User: The target is 7,8-dihydroneopterin aldolase: MDGLDEIALTGLRVFGRHGVFDFEREQGQHFVIDVVLKLRTAEAARTDDVRDTVHYGEVADAIVAIVAGEPVNLIETLAERIAVAVLADRRLASVRVTVHKPSAPIEAEFSDVSVSIERASIERASIERAAIDFPRSTP
The starting antibody Fv, with each chain numbered sequentially: VH: QVQLVQSGAEVKKPGASVKVSCKAFGYTFTDSIFHWVRQAPGQGLEWVGWINPKNGETNYAQKFQGRVTMTRDTSISTAYMELSRLRSDDTAVYYCARGNIEHAAFDIWGQGTMVTVSS VL: DIQMTQSPSSVSASVGDRVTIACRASESIFVLVNWYQQRPGKAPQLLIYAAVILKSGVPSRFSGSGSGTDFTLTINSLQPEDFATYYCQQKRSSPLTFGGGTKLEIK

Here is the predicted structure of the unmutated complex.
């Protein structure tokens, strides 16, 4: 049990040119991004100060910069880039990133294709190890 | 293949105007925002503004308001920056740069256009 | 406007050294920072975007870190071709602003 809270950004729709086919690179398509941030929110709730939490508007801007930026072949790569960038904020213990590609060039009837990954920070691993091995002095 | 090619160097007198062009190759011209950035000799980079070639919308740094005009011609995939009432401190290399969207990084830069303002 | 302050303004280092360049934003900007390299007489080139993502083709000896107000660019095992000036740039809000630059000189 990590005792962490979640901030979720769901359904962020961004135009990008990711894919292996030339027509994907030339024409582009919309991708949909979900992120779930794991962090402690209690201090921010006590102080009511945005500086004590991760600003979800800025998270959205970072995701847009990545998805609308340099194309990659795989949505797995795109998800990894988003996770790495978001986890640069060391207040986050982990992030789950889901990249949806609903217009994927598949000759079949389907509603969506997605990749979901979860990544933990080095700080999260250290916090969890310390909680197991040593008593915490504060909540 | 993807590149931005700018017009040649210009020498101007104070009070004149200069118009620098930036032609896009290897991608669909209207899919990216064009930024203009200048660099005075021996100095750092200074953002001038952007133009959205799809609709012609512009945004200029306050320092250049009233003196700069950014335009484009979609039929020849070319963006333009015109700077009027030139002063000697406008001497700089002027770069165009591509951002995919207005807040994206500048992934492709033109080679630069030296504009010299001297009497 | 968001001011970007780079330090040092110049650094001299040897091939193989580790070099760290700092950039501080005047207000919190999350990871909305890009890094550019400019070789003498050339246009700037994008190295890193979103504070930490290397542009394709950039050697892995380059890395970026930071969030909020404090950002760093690190070059591990410095090479002769890394002689250049480096700029950070915020993209959080208009007007877009650059740091003053850090000139890296190779001994």
């Amino acid at each position: 049990m990590d005792g962490l809270d979640e901030i979720a950004l769901t359904g962020l729709r961004v135009f990008g040119r990711h894919g292996v086919f030339d027509f994907e690179r030339e024409q582009g398509q919309h991708f949909v991004i979900d992120v779930v941030l794991k962090l402690r929110t209690a201090e921010a709730a006590r102080t009511d100060d945005v500086r004590d939490t991760v600003h979800y508007g800025e998270v959205a801007d970072a995701i847009v910069a990545i998805v609308a930026g340099e194309p990659v072949n795989l949505i797995e790569t795109l998800a990894e880039r988003i996770a790495v960038a978001v986890l640069a904020d060391r207040r986050l213990a982990s992030v789950r990133v889901t990249v949806h590609k609903p217009s994927a060039p598949i000759e079949a009837e389907f509603s969506d294709v997605s990749v979901s990954i979860e990544r933990a920070s080095i700080e999260r691993a250290s916090i969890e190890r310390a909680a197991i091995d040593f008593p915490r002095s504060t909540p | 293949q993807v590149q931005l090619v700018q017009s040649g160097a210009e020498v101007k007198k104070p009070g004149a105007s200069v118009k620098v062009s930036c032609k896009a190759f290897g991608y669909t011209f209207t899919d990216s925002i064009f930024h203009w950035v200048r660099q005075a000799p021996g100095q750092g980079l200074e953002w001038v503004g952007w133009i959205n070639p799809k609709n012609g919308e512009t945004n200029y740094a306050q320092k250049f308001q009233g003196r700069v005009t950014m335009t484009r011609d979609t039929s020849i995939s070319t963006a333009y920056m015109e700077l009027s009432r030139l002063r000697s401190d406008d001497t700089a290399v002027y770069y165009c740069a591509r951002g995919n969207i207005e807040h994206a990084a500048f992934d492709i830069w033109g080679q630069g256009t030296m504009v010299t303002v001297s009497s | 406007d968001i001011q970007m302050t780079q330090s040092p303004s110049s650094v001299s280092a040897s091939v193989g050294d580790r070099v760290t360049i700092a950039c501080r934003a005047s207000e919190s900007i999350f990871v909305l920072v890009n890094w550019y390299q400019q070789r003498p007489g050339k246009a700037p080139q994008l190295l890193i975007y979103a504070a930490v993502i290397l542009k394709s083709g950039v050697p892995s000896r380059f890395s970026g870190s930071g969030s909020g107000t404090d950002f760093t660019l690190t070059i591990n095992s410095l090479q002769p071709e890394d002689f250049a000036t480096y700029y950070c740039q915020q993209k959080r809000s208009s007007p877009l602003t650059f740091g003053g630059g850090t000139k890296l000189e190779i001994k």

Expert: Every structure and binding effect discussed here is a computational prediction, not a measurement.

User: Does VH E102→G + VL R92→K compromise binding relative to the starting design?

Expert: No, it's a predicted improvement, and this variant becomes the reference. In CDR-L3, VL K92 keeps arginine's salt bridge to target E58, though not its packing. VH 102, in CDR-H3, has no steady contact before or after. The contacts don't explain the gain, and neither substitution can be credited alone.

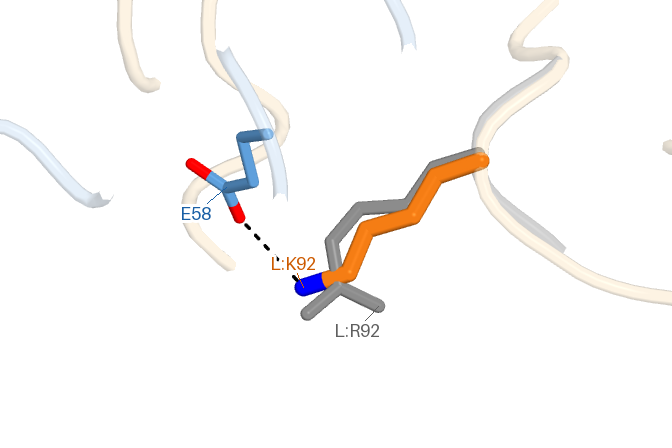
VL R92→K beside target E58, with the old side chain gray, the new orange and the target blue. Only one of the repeated predictions is pictured each time, with dashes for its possible hydrogen bonds; the description keeps to bonds found in a majority of the models.

User: Assess whether VL I53→L + K55→A damages binding.

Expert: It doesn't; predicted binding is stable, and the reference stays. In CDR-L2, VL I53 rests against target R81, while leucine also reaches I66, V84 and A85. VL 55 only grazes target E70 either way. Framework VL S67 trades packing against target A88 for a hydrogen bond to D89.

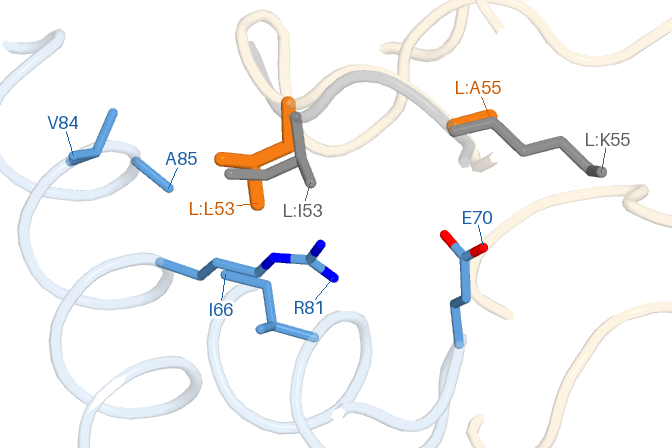
VL I53→L + K55→A with target I66, E70, R81, V84 and A85.

User: Where does VH G102→Y stand relative to the reference?

Expert: Level with it in predicted binding, so glycine stays. Neither residue touches the target steadily, which may be why the aromatic ring adds nothing.

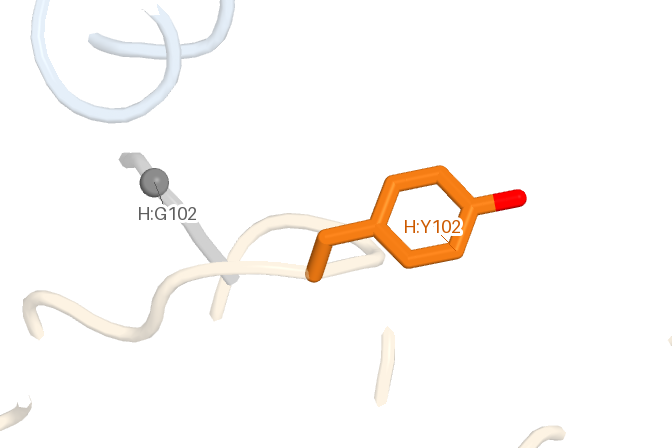
VH G102→Y, with the old binder laid onto the new pose and no target residue close enough to draw.

User: Is binding lower or higher after VH I101→H + VL I29→Y?

Expert: Far lower in the prediction, so both are dropped. Beforehand, VH I101 has no steady contact, and VL I29 in CDR-L1 just brushes target E58. The variant cannot be placed reliably on the target, leaving no new contacts to explain the loss. Either substitution might disturb its loop's shape.

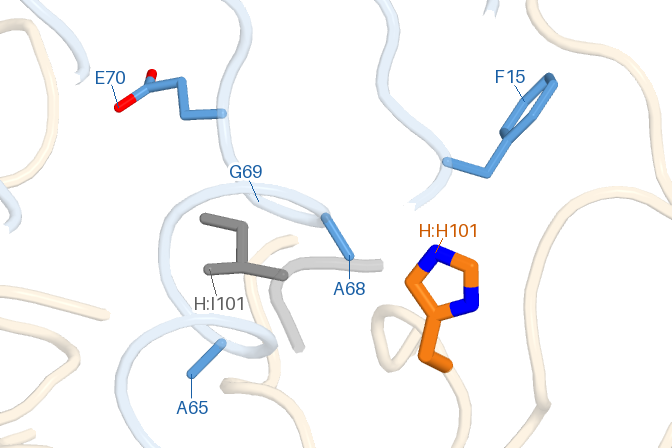
VH I101→H laid onto the earlier design's pose, with target F15, A65, A68, G69 and E70.

User: Is binding diminished in the VL I53→L + K55→Q variant?

Expert: No, it is predicted to be undiminished, and the reference stands. Leucine again extends the contact from target R81 to I66, V84 and A85, while glutamine, like lysine, only skims target E70. Either the extra packing is worth little or losing lysine offsets it.

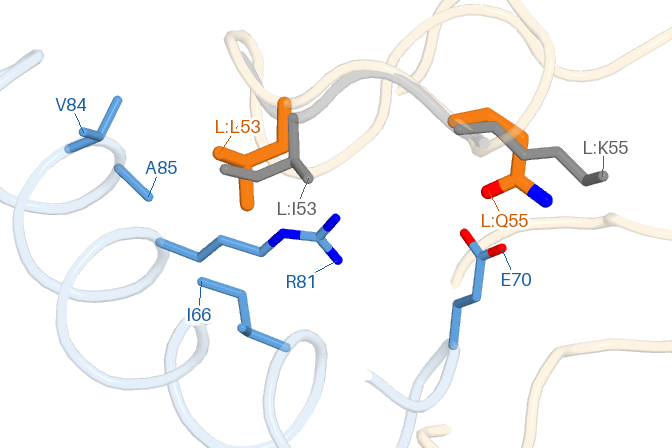
VL I53→L + K55→Q with target I66, E70, R81, V84 and A85.

User: Does VH G102→E + VH A104→P + VL V52→I compromise binding?

Expert: Yes, predicted binding is severely compromised, and none is kept. VH E102 now lightly touches target V14, F15, V64 and A68, VH 104 still lacks steady contact, and VL 52 still sits against target V84 and A85. Framework VL Y49 loses its hydrogen bond to target R81 and gains one to the E70 backbone. Proline may distort CDR-H3, or glutamate may dislike its nonpolar neighbors, but the cause isn't isolated.

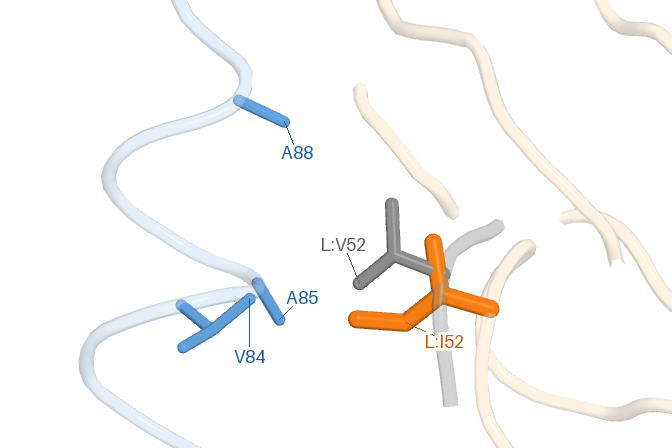
VL V52→I with target V84, A85 and A88.

User: Assess whether VL I53→L alone damages binding.

Expert: It doesn't; computed binding improves, making this the new reference. Where isoleucine meets target R81, leucine also covers I66, V84 and A85, and VL S67 again bonds to target D89. Branching farther from the backbone probably fits this largely nonpolar helical patch better. The earlier ties suggest that alanine or glutamine at VL 55 cancels the benefit.

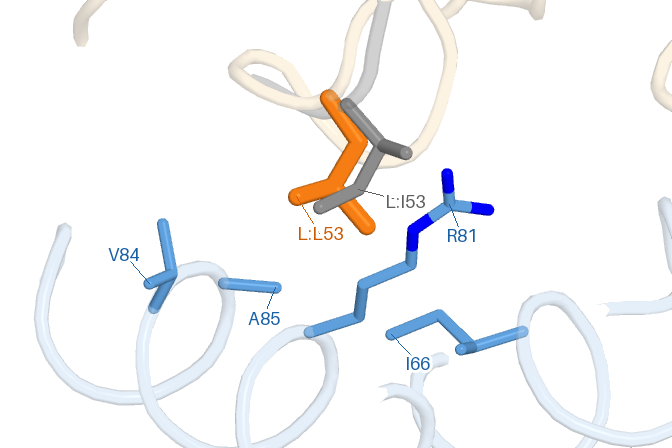
VL I53→L with target I66, R81, V84 and A85.

User: Where does VL L32→I + S56→E stand against the reference?

Expert: Far behind in modelled binding, so it is discarded. VL L32 lies against target E58, D61 and A62, whereas isoleucine hardly reaches the first two. VL 56 loses its backbone hydrogen bond to target E70 and puts a negative charge near that glutamate. Poorer packing and repulsion could both contribute.

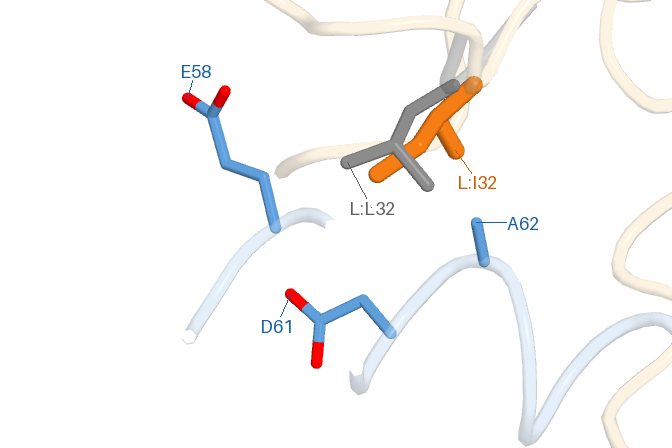
VL L32→I with target E58, D61 and A62.

User: Is binding lower or higher after VL F30→V?

Expert: It is predicted to be much lower, so phenylalanine stays. This CDR-L1 ring spans target V54, E58, V59, A62, V86 and D89; with valine, no dependable binding arrangement emerges. Valine is probably too small to fill that space, suggesting the ring is an anchor.

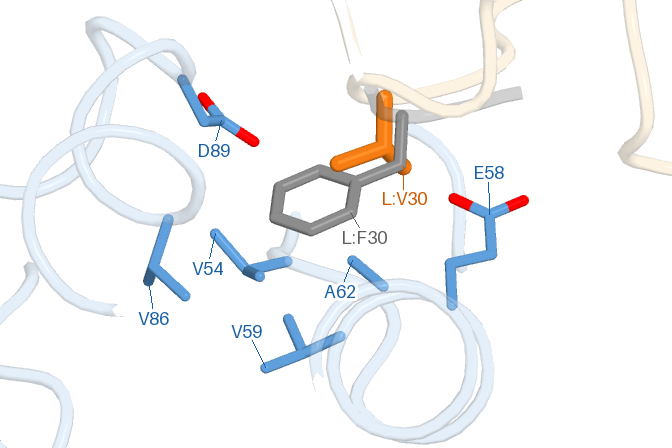
VL F30→V with target V54, E58, V59, A62, V86 and D89.

User: Is binding diminished with VH N100→R + VH H103→S + VL K55→H?

Expert: No, predicted binding is enhanced, and all three enter the reference. VH N100 only grazes target A68, G69 and E70, while the longer arginine lies along A68, G69 and P71. VL H55 turns a faint contact with target E70 into a hydrogen bond. These gains may outweigh the packing lost by VH 103 against target A65 and G69, and by VL L32 and K92 against target E58. Their individual shares are unknown.

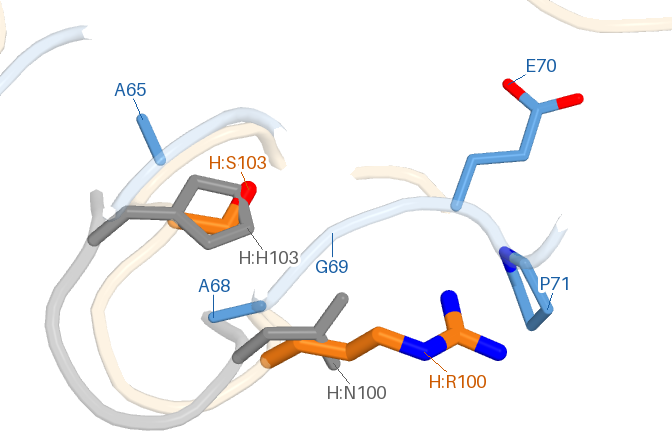
VH N100→R + H103→S with target A65, A68, G69, E70 and P71.

User: Does VH I101→T compromise binding?

Expert: No, it is predicted to match the reference, which keeps isoleucine. Both side chains merely brush target A68, so there seems little direct contact to lose.

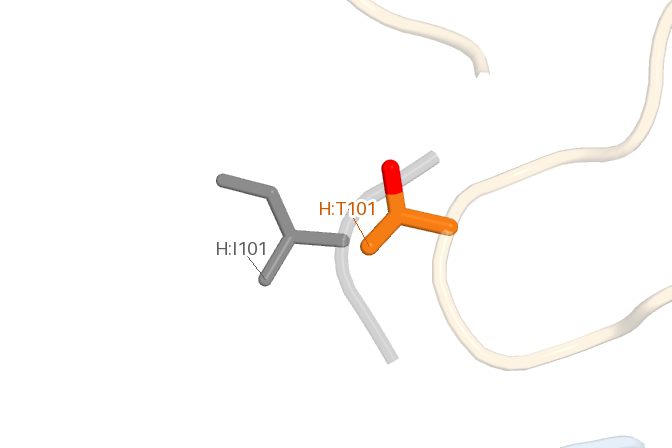
VH I101→T, with no target residue close enough to draw.

User: Assess whether VH I101→T + VH S103→E + VL H55→Q damages binding.

Expert: It does; computed binding suffers greatly, and the reference is unchanged. VL Q55 loses histidine's hydrogen bond to target E70, although VL S56 gains one. VH E103 presses against target A65, which serine only skims, and VH 101 still grazes target A68. Since threonine alone is neutral, the likelier causes are losing histidine or adding negative charge near an acidic surface.

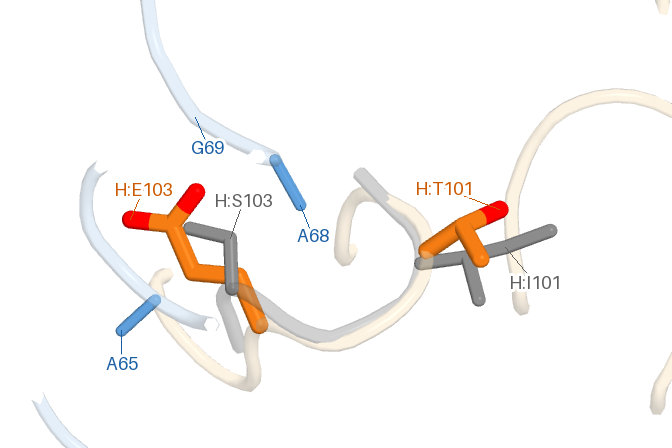
VH S103→E + I101→T with target A65, A68 and G69.

User: Where does VL K91→F stand relative to the reference?

Expert: Ahead in predicted binding, so it becomes the reference. Both residues contact target A65 from CDR-L3, but a nonpolar ring plausibly suits alanine's methyl group better than charged lysine does. VL L32 and K92 also regain their packing against target E58.

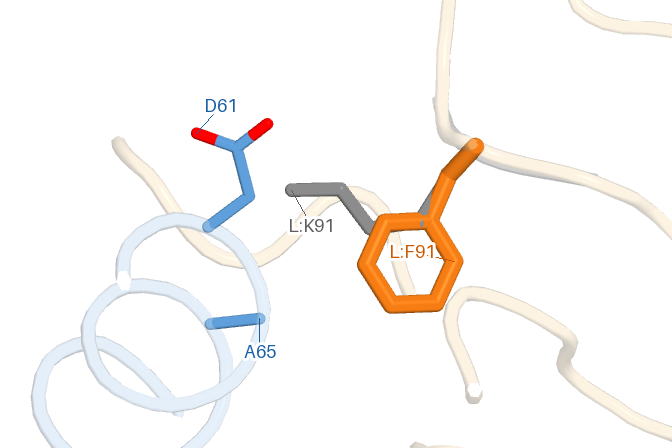
VL K91→F with target D61 and A65.

User: Is binding diminished in the VL L54→F + H55→F + S56→N variant?

Expert: Yes, sharply diminished in the prediction, so none carries forward. VL 55 and 56 both exchange hydrogen bonds to target E70 for simple packing, VL 54 stays peripheral, and VL S67 loses its hydrogen bond to target D89. Depriving these acidic residues of polar partners is a plausible cause, though no single substitution can be blamed.

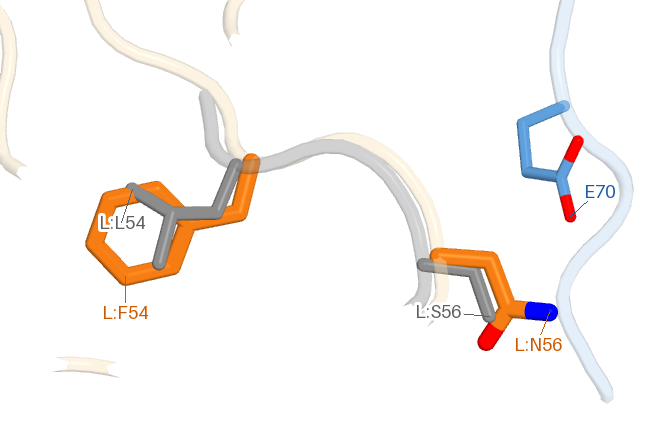
VL L54→F + S56→N with target E70.

User: Which design is best overall?

Expert: The one carrying VH N100→R + E102→G + H103→S and VL I53→L + K55→H + K91→F + R92→K. Its interface is confidently modelled, and it is predicted to bind far better than the start.

Its sequence: VH: QVQLVQSGAEVKKPGASVKVSCKAFGYTFTDSIFHWVRQAPGQGLEWVGWINPKNGETNYAQKFQGRVTMTRDTSISTAYMELSRLRSDDTAVYYCARGRIGSAAFDIWGQGTMVTVSS VL: DIQMTQSPSSVSASVGDRVTIACRASESIFVLVNWYQQRPGKAPQLLIYAAVLLHSGVPSRFSGSGSGTDFTLTINSLQPEDFATYYCQQFKSSPLTFGGGTKLEIK

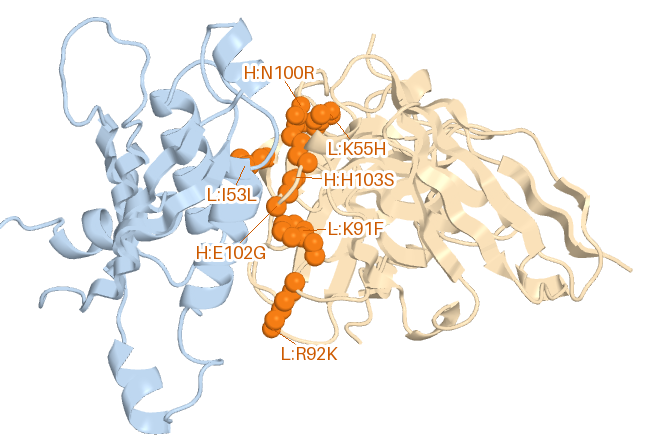
The final complex, with the target pale blue, the binder pale orange and side chains that differ from the start as orange spheres.

User: What does this target want from a binder?

Expert: The predictions favor well-fitted nonpolar side chains on its helices: a large ring at VL 30 against target V59, A62 and V86, leucine at VL 53 over target I66, V84 and A85, and phenylalanine at VL 91 on target A65. Single substitutions support each.

Around these, they favor polar partners for the acidic residues: VL H55 and S56 for target E70, VL K92 for target E58, and VL S67 for target D89. VL L32 and VH R100 add packing, although R100 ends up near the like-charged target R17, which forms a salt bridge with VH D31. These preferences rest on contacts or combined substitutions, so they are less certain.

The predictions argue against shrinking VL F30 and, more tentatively, against isoleucine at VL 32, negative charge beside target E70, and giving up hydrogen bonds to that glutamate.